User: The target is a DUF4296 domain-containing protein from a Bacteroidales bacterium: MKNVLLIIVLFSFLSCSKKETTNKDIIPKENLSEIIADIQKAQALVNLKKDSNMTVRNLRLTDYNKEILKKHNVSEDKYNKSIDFYSSNQKEFSILLEMVSKKLK

The starting nanobody, numbered sequentially along its chain, is: QVQLVESGGGLVQAGGSLRLSCAASRSGPIPIQMGWYRQAPGKQRELVADIFHTGVSNYADSVKGRFTIARDNAKNTAYLQMNSLKPEDTAVYYCNAFTFRIGENDLWGQGTQVTVSS

Predicted structure:
Amino acid sequence: MKNVLLIIVLFSFLSCSKKETTNKDIIPKENLSEIIADIQKAQALVNLKKDSNMTVRNLRLTDYNKEILKKHNVSEDKYNKSIDFYSSNQKEFSILLEMVSKKLK
Amino acid sequence: QVQLVESGGGLVQAGGSLRLSCAASRSGPIPIQMGWYRQAPGKQRELVADIFHTGVSNYADSVKGRFTIARDNAKNTAYLQMNSLKPEDTAVYYCNAFTFRIGENDLWGQGTQVTVSS
């Protein structure tokens, strides 16, 4: 009796705490794909103005990225940590990039 | 402060081969695209070949059939196999990579000299 109750409590704890919890330092994949899509669109806008000097183009991209992060209410550090997290796993990275591709159509 | 480091350049006779490598100086995100550009003296930098993380590749017309780009995503390394080299291929070859990491979106190496003598 007591041993069965102990096993059930352990399984419930492990199941409840691990599957649904998102790491607070990591942006969920869907949200991250939205941010990446916005950054890719900003890069495309900067590239269309290629007759501008490179310093002006770099400043414009920096401004766009800053506005995009503000729109999504995320810090650059959290964004970059999230990129590092997903891109360290080739399967997860491929899934993320496919989500981004769908948002760019 | 991720850096791209090129290697494998040098002097070779026309008709010869070289293999360029480009690796990140430390671990970092998998680049979505890696590529090779070249610049001869007095000319603009031009795309030679690029490759996506999926393995899909593109080539400049001037190198198709002679050059092959490949990548090893586990090592974040790109390779450019250059066969049937011509004096016209003489240039500084630059590795380039794109990542989604802000501050390191567009990475460039220092370049490696390729000289093809007649």

Model: All structures and effects on binding described here come from computational prediction, not measurement.

User: What happens with Ile30Leu/Phe100Trp/Arg101Ser?

Model: In CDR1, Ile30 grazes the target's Ser87 and Phe93. In CDR3, Phe100 packs against target Ile36, Gln40, Ile83 and Leu97, with a backbone hydrogen bond to Tyr79, while Arg101 meets target Asn80 and forms a salt bridge with Asp84. This mutant underperforms the starting sequence in silico. Its pose is too uncertain to assign contacts, and no single mutation can be blamed.

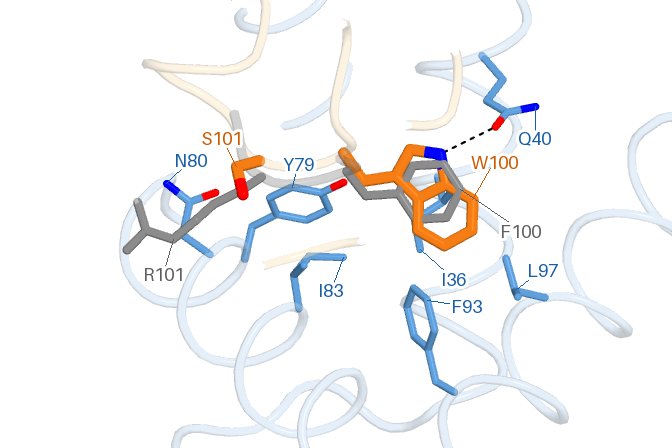
Phe100Trp and Arg101Ser near target Ile36, Asn80, Ile83 and Leu97, with old side chains gray, new ones orange and target residues blue. Only one of the repeated predictions is pictured each time, with dashes for its possible hydrogen bonds; the text follows the consensus of the predictions, so the two can differ.

User: What about Ile32Tyr?

Model: Ile32, in CDR1, rests against target Phe93 and Leu97. Predicted affinity increases, so this mutant becomes the parent sequence. Tyr32 keeps only the Leu97 contact, and binder Asn73 gains a hydrogen bond to target Gln90. The larger ring may settle the binder a little differently, allowing that bond.

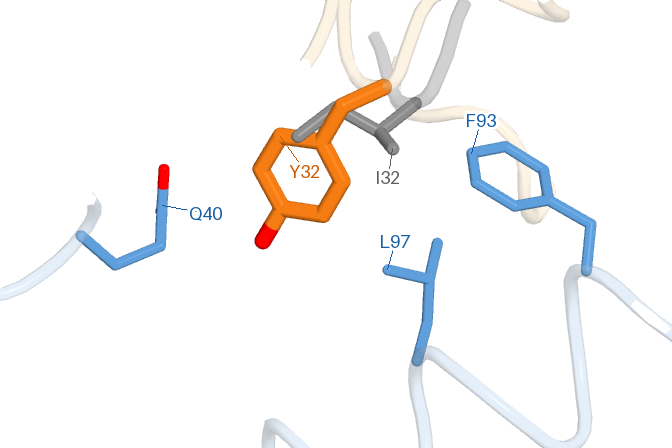
Ile32Tyr with target Gln40, Phe93 and Leu97.

User: How does Ile30Ser fare on that background?

Model: Ile30 now packs against target Ser87, Gln90 and Phe93. With serine, predicted affinity decreases. Only the Phe93 contact survives, and binder Asn73 loses its bond to target Gln90. In this pose, serine probably covers too little of the patch.

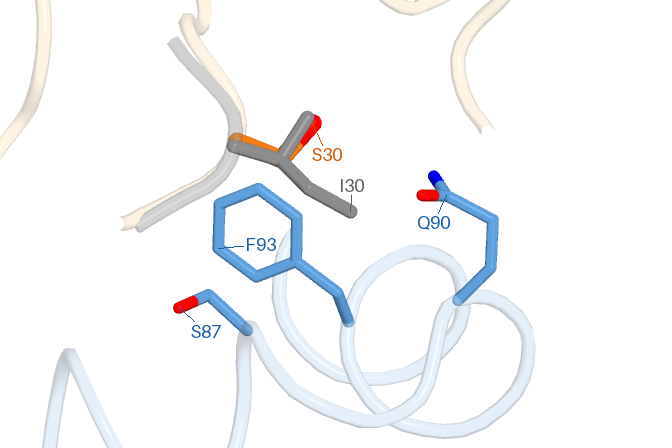
Ile30Ser with target Ser87, Gln90 and Phe93.

User: And Ile30Leu by itself?

Model: It replaces the same isoleucine, on target Ser87, Gln90 and Phe93, and also underperforms the parent sequence in silico. The binder shifts, leaving Leu30 just brushing target Phe93 and Leu97. Binder Tyr32 gains a hydrogen bond to target Gln43, but the bond from binder Asn73 is lost. Since leucine and isoleucine are isomers, shape seems to matter here.

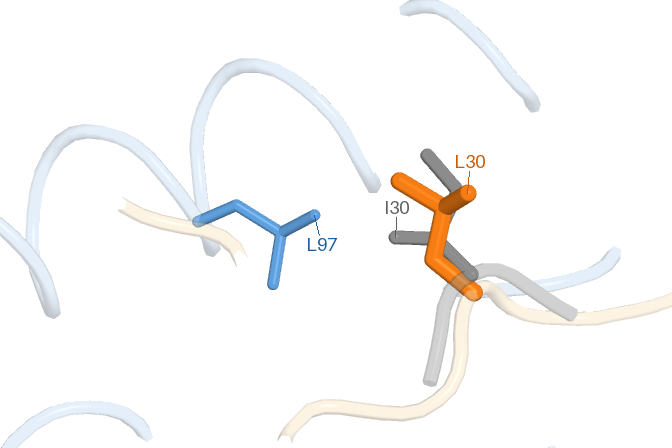
Ile30Leu near target Leu97, with the old binder overlaid on the new pose.

User: What does Ile30Met do?

Model: A flexible, unbranched side chain takes isoleucine's place on that patch, and predicted affinity decreases. Met30 keeps only target Phe93. Binder Phe98 gains packing on target Gln43 and binder Asp106 a salt bridge with target Arg57, while binder Arg101 stops packing on target Asp84. All three replacements give up target Ser87 and Gln90, suggesting that isoleucine fits this pose best.

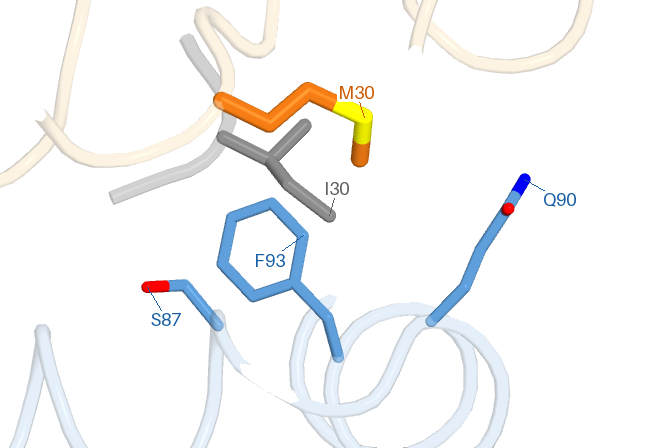
Ile30Met with target Ser87, Gln90 and Phe93.

User: How about Ile102His in CDR3?

Model: Ile102 lies against target Asn65, Leu69, Glu76 and Tyr79, and its backbone hydrogen-bonds to Asn80. Predicted affinity is essentially unchanged, so the parent sequence stays. His102 trades target Asn65 and Leu69 for Lys66 and adds a hydrogen bond to Glu76. Binder Phe98, Phe100 and Asn105 also gain contacts. These gains may offset the lost hydrophobic packing at this partly polar site.

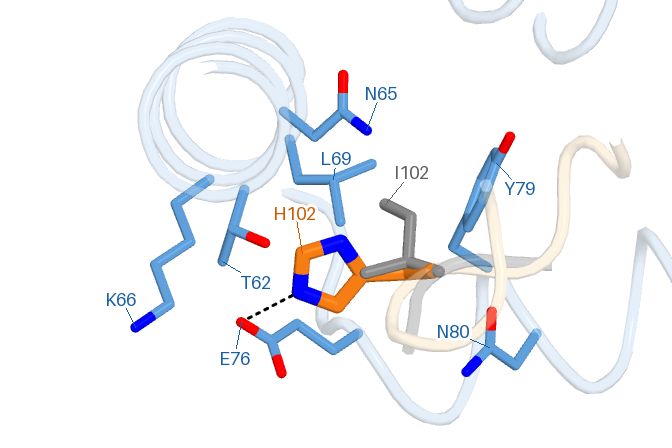
Ile102His with target Asn65, Lys66, Leu69, Glu76 and Tyr79.

User: What is the effect of Arg101Trp?

Model: Arg101 packs against target Asn80 and Asp84, pairing with the latter's negative charge. The mutant underperforms by a wide margin in silico, and no reliable pose emerges. Losing the salt bridge is a plausible cause, and would also apply to the earlier mutant carrying Arg101Ser, though tryptophan's bulk could contribute.

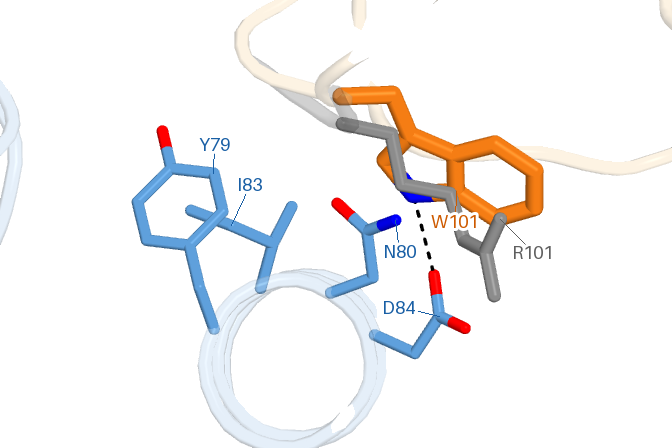
Arg101Trp with target Tyr79, Asn80, Ile83 and Asp84.

User: And His53Phe in CDR2?

Model: His53 sits on target Phe93 and Leu97. Predicted affinity increases sharply, making this the new parent sequence. The pose shifts, and Phe53 contacts target Gln90 and Ser94 as well as both earlier partners. Binder Asn73 loses its bond to target Gln90, and binder Phe100 leaves target Gln40. A nonpolar ring likely suits this largely hydrophobic surface better than polar histidine does.

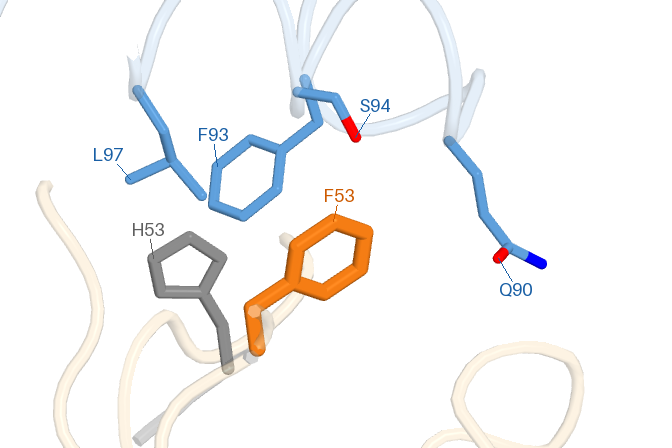
His53Phe with target Gln90, Phe93, Ser94 and Leu97.

User: Does Ile102Leu make a difference?

Model: Here Ile102 touches target Ile39, Asn65, Leu69, Glu76 and Tyr79, with its backbone bonded to Asn80. The mutant performs on a par with the parent sequence in silico and is not kept. Leu102 reproduces all those contacts, so the site appears tolerant of side-chain shape.

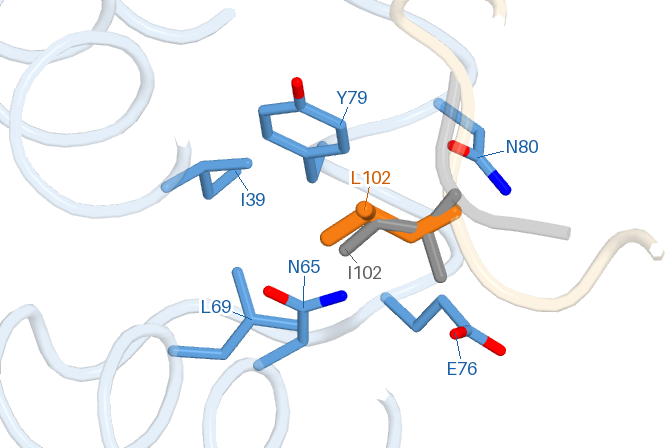
Ile102Leu with target Ile39, Asn65, Leu69, Glu76 and Tyr79.

User: What about Phe100Tyr?

Model: Phe100 nestles among target Ile36, Ile83, Phe93 and Leu97, its backbone bonded to Tyr79. Adding the hydroxyl decreases predicted affinity. Tyr100 keeps those contacts and adds target Gln40, so the contacts alone don't explain the drop. Placing a polar group in a hydrophobic pocket may carry a cost.

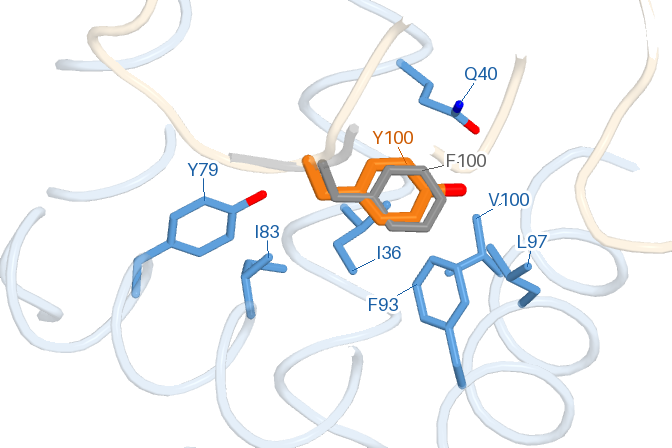
Phe100Tyr with target Ile36, Gln40, Ile83, Phe93 and Leu97.

User: How does Phe53Asp turn out?

Model: Phe53 covers target Gln90, Phe93, Ser94 and Leu97. With aspartate, predicted affinity decreases steeply. The binder moves, and Asp53 makes only glancing contact with target Leu97. A short, charged side chain is probably unable to replace the ring's hydrophobic packing.

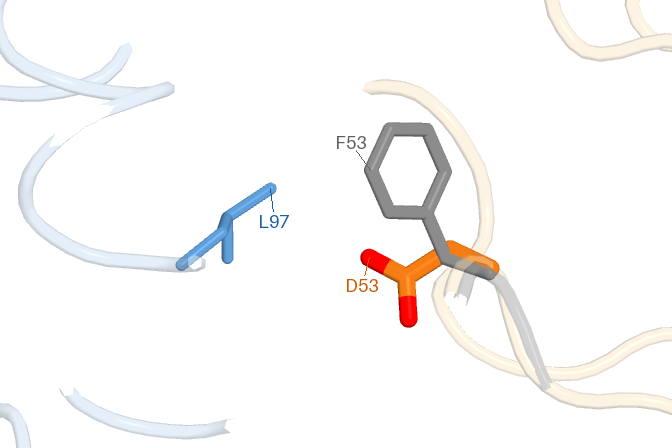
Phe53Asp near target Leu97, with the old binder overlaid on the new pose.

User: And Phe100Arg?

Model: This removes the ring from the pocket of target Ile36, Ile83, Phe93 and Leu97. In silico, the mutant badly underperforms the parent sequence. The pose shifts, and Arg100 packs only against target Gln40 and Ile83, though its backbone still bonds to Tyr79. New contacts from binder Ile30 and Tyr32 do not compensate. The pocket seems poorly suited to a charge.

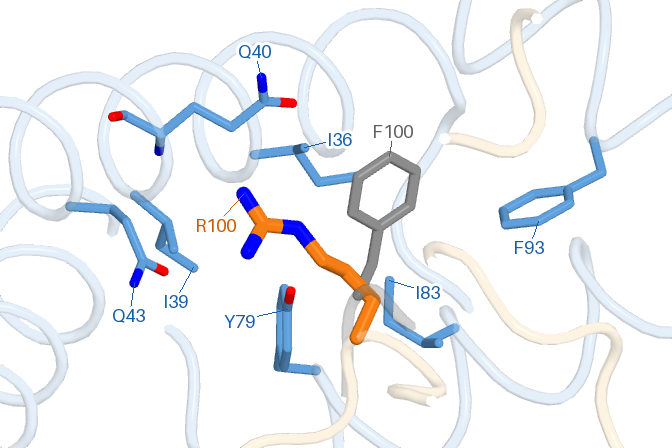
Phe100Arg with target Ile36, Gln40, Ile83 and Phe93.

User: What happens with Gly28Asn/Ile30Ser/Ile102Val?

Model: Gly28, in CDR1, has no stable contact. Ile30 touches target Ser87 and Phe93, and Ile102 spans target Ile39, Asn65, Leu69, Glu76 and Tyr79. The mutant outperforms the parent sequence in silico and replaces it.

Asn28 skims target Ser87, Ser30 makes no lasting contact, and Val102 keeps target Glu76, Tyr79 and the backbone bond to Asn80. Meanwhile binder Pro29 gains packing on target Phe93, binder Tyr32 on target Ile39, and binder Tyr37 on target Arg57. The gain may come from this rearrangement, but no single mutation can be credited. Ile30Ser alone lowered predicted affinity earlier, so its effect may depend on context.

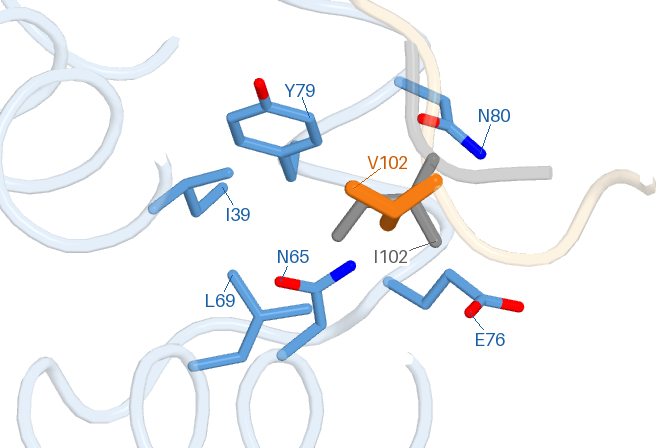
Ile102Val with target Ile39, Asn65, Leu69, Glu76 and Tyr79.

User: What does Thr54Leu do from there?

Model: Thr54, in CDR2, hydrogen-bonds to target Gln40. The mutation brings a large decrease in predicted affinity. The binder shifts, placing Leu54 against target Ser94, Leu97 and Glu98. Binder Ser30 and Tyr32 find new hydrogen bonds, but binder Pro29 leaves target Ser87 and Phe93, and binder Tyr32 leaves target Ile39. Leucine lacks threonine's hydroxyl, which may help hold the parent's pose.

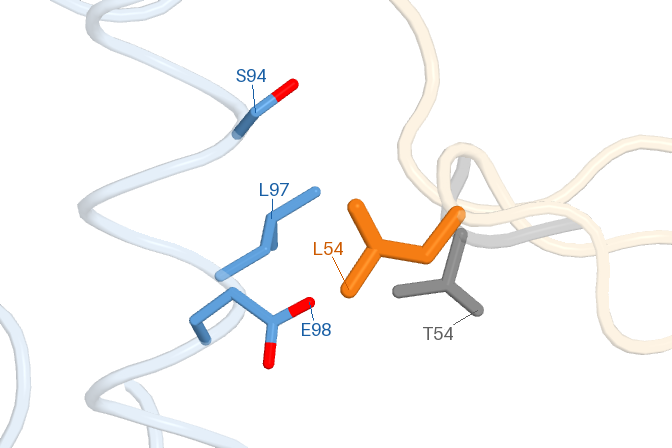
Thr54Leu near target Ser94, Leu97 and Glu98, with the old binder overlaid on the new pose.

User: How about Phe53Leu?

Model: In the current parent sequence, Phe53 packs against target Ile36, Leu97 and Val100. The mutant underperforms heavily in silico. Leu53 reaches only target Leu97, and hydrogen bonds disappear from binder Tyr32 and Thr54 to target Gln40, and from binder Asn96 to target Arg57. Together with histidine and aspartate, this suggests the site needs a side chain that is both broad and nonpolar.

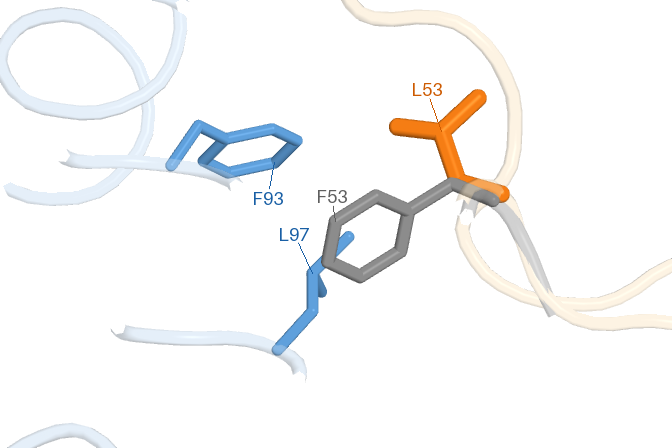
Phe53Leu near target Phe93 and Leu97, with the old binder overlaid on the new pose.

User: And Phe100Leu?

Model: Phe100 still occupies the pocket of target Ile36, Ile83, Phe93 and Leu97. Predicted affinity decreases greatly. Leu100 loses target Leu97, and the pose shifts. Binder Tyr32, Phe53 and Val102 pick up other contacts, but binder Tyr32 loses target Ile39 and its bond to Gln40, and binder Tyr37 leaves target Met54. Leucine is probably too small to fill the pocket.

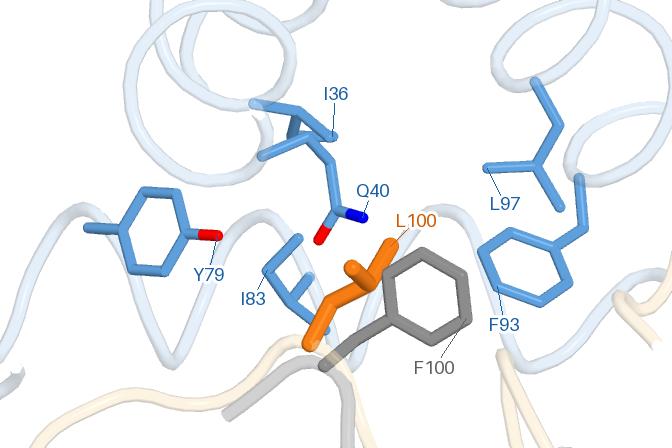
Phe100Leu with target Ile36, Ile83, Phe93 and Leu97.

User: Which design comes out best overall?

Model: The one carrying Gly28Asn/Ile30Ser/Ile32Tyr/His53Phe/Ile102Val. It far outperforms the starting sequence in silico, and its interface is predicted with confidence.

Its sequence is: QVQLVESGGGLVQAGGSLRLSCAASRSNPSPYQMGWYRQAPGKQRELVADIFFTGVSNYADSVKGRFTIARDNAKNTAYLQMNSLKPEDTAVYYCNAFTFRVGENDLWGQGTQVTVSS

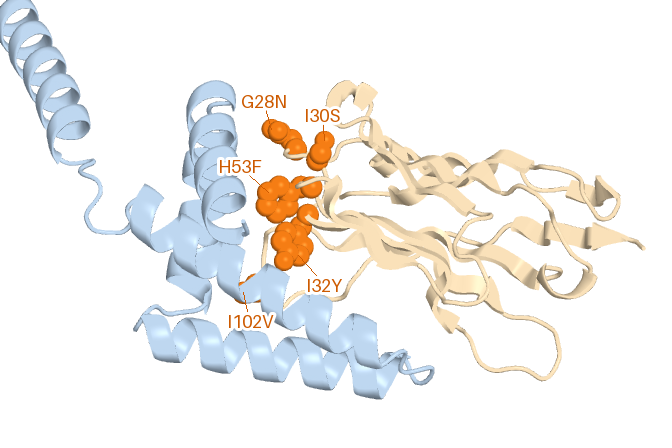
The whole final complex, with the target pale blue, the binder pale orange and side chains that differ from the start as orange spheres.

User: What does this target want from a binder?

Model: The predictions favor two nonpolar aromatic rings on its hydrophobic helical surface: binder Phe100 among target Ile36, Ile83, Phe93 and Leu97, and binder Phe53 on target Ile36, Leu97 and Val100. They disfavor leucine, a charge or a more polar ring at either position.

Around that core, they favor binder Arg101 paired with target Asp84, and binder Thr54 hydrogen-bonded to target Gln40. The bulky hydrophobic replacements tried there are best avoided. Binder Tyr32 is preferred to isoleucine, and in the final model it packs on target Ile39 and bonds to the backbone of Gln40. Binder Tyr37, Asn96, Phe98 and Asp106 also gather around target Arg57, although no mutant tests them.

Binder position 102 is more forgiving, with every side chain modelled there keeping the backbone bond to target Asn80. Binder position 30 appears to depend on its neighbors: isoleucine is favored over the single replacements tried, while serine is accommodated in the final design, where binder Pro29 covers target Ser87 and Phe93.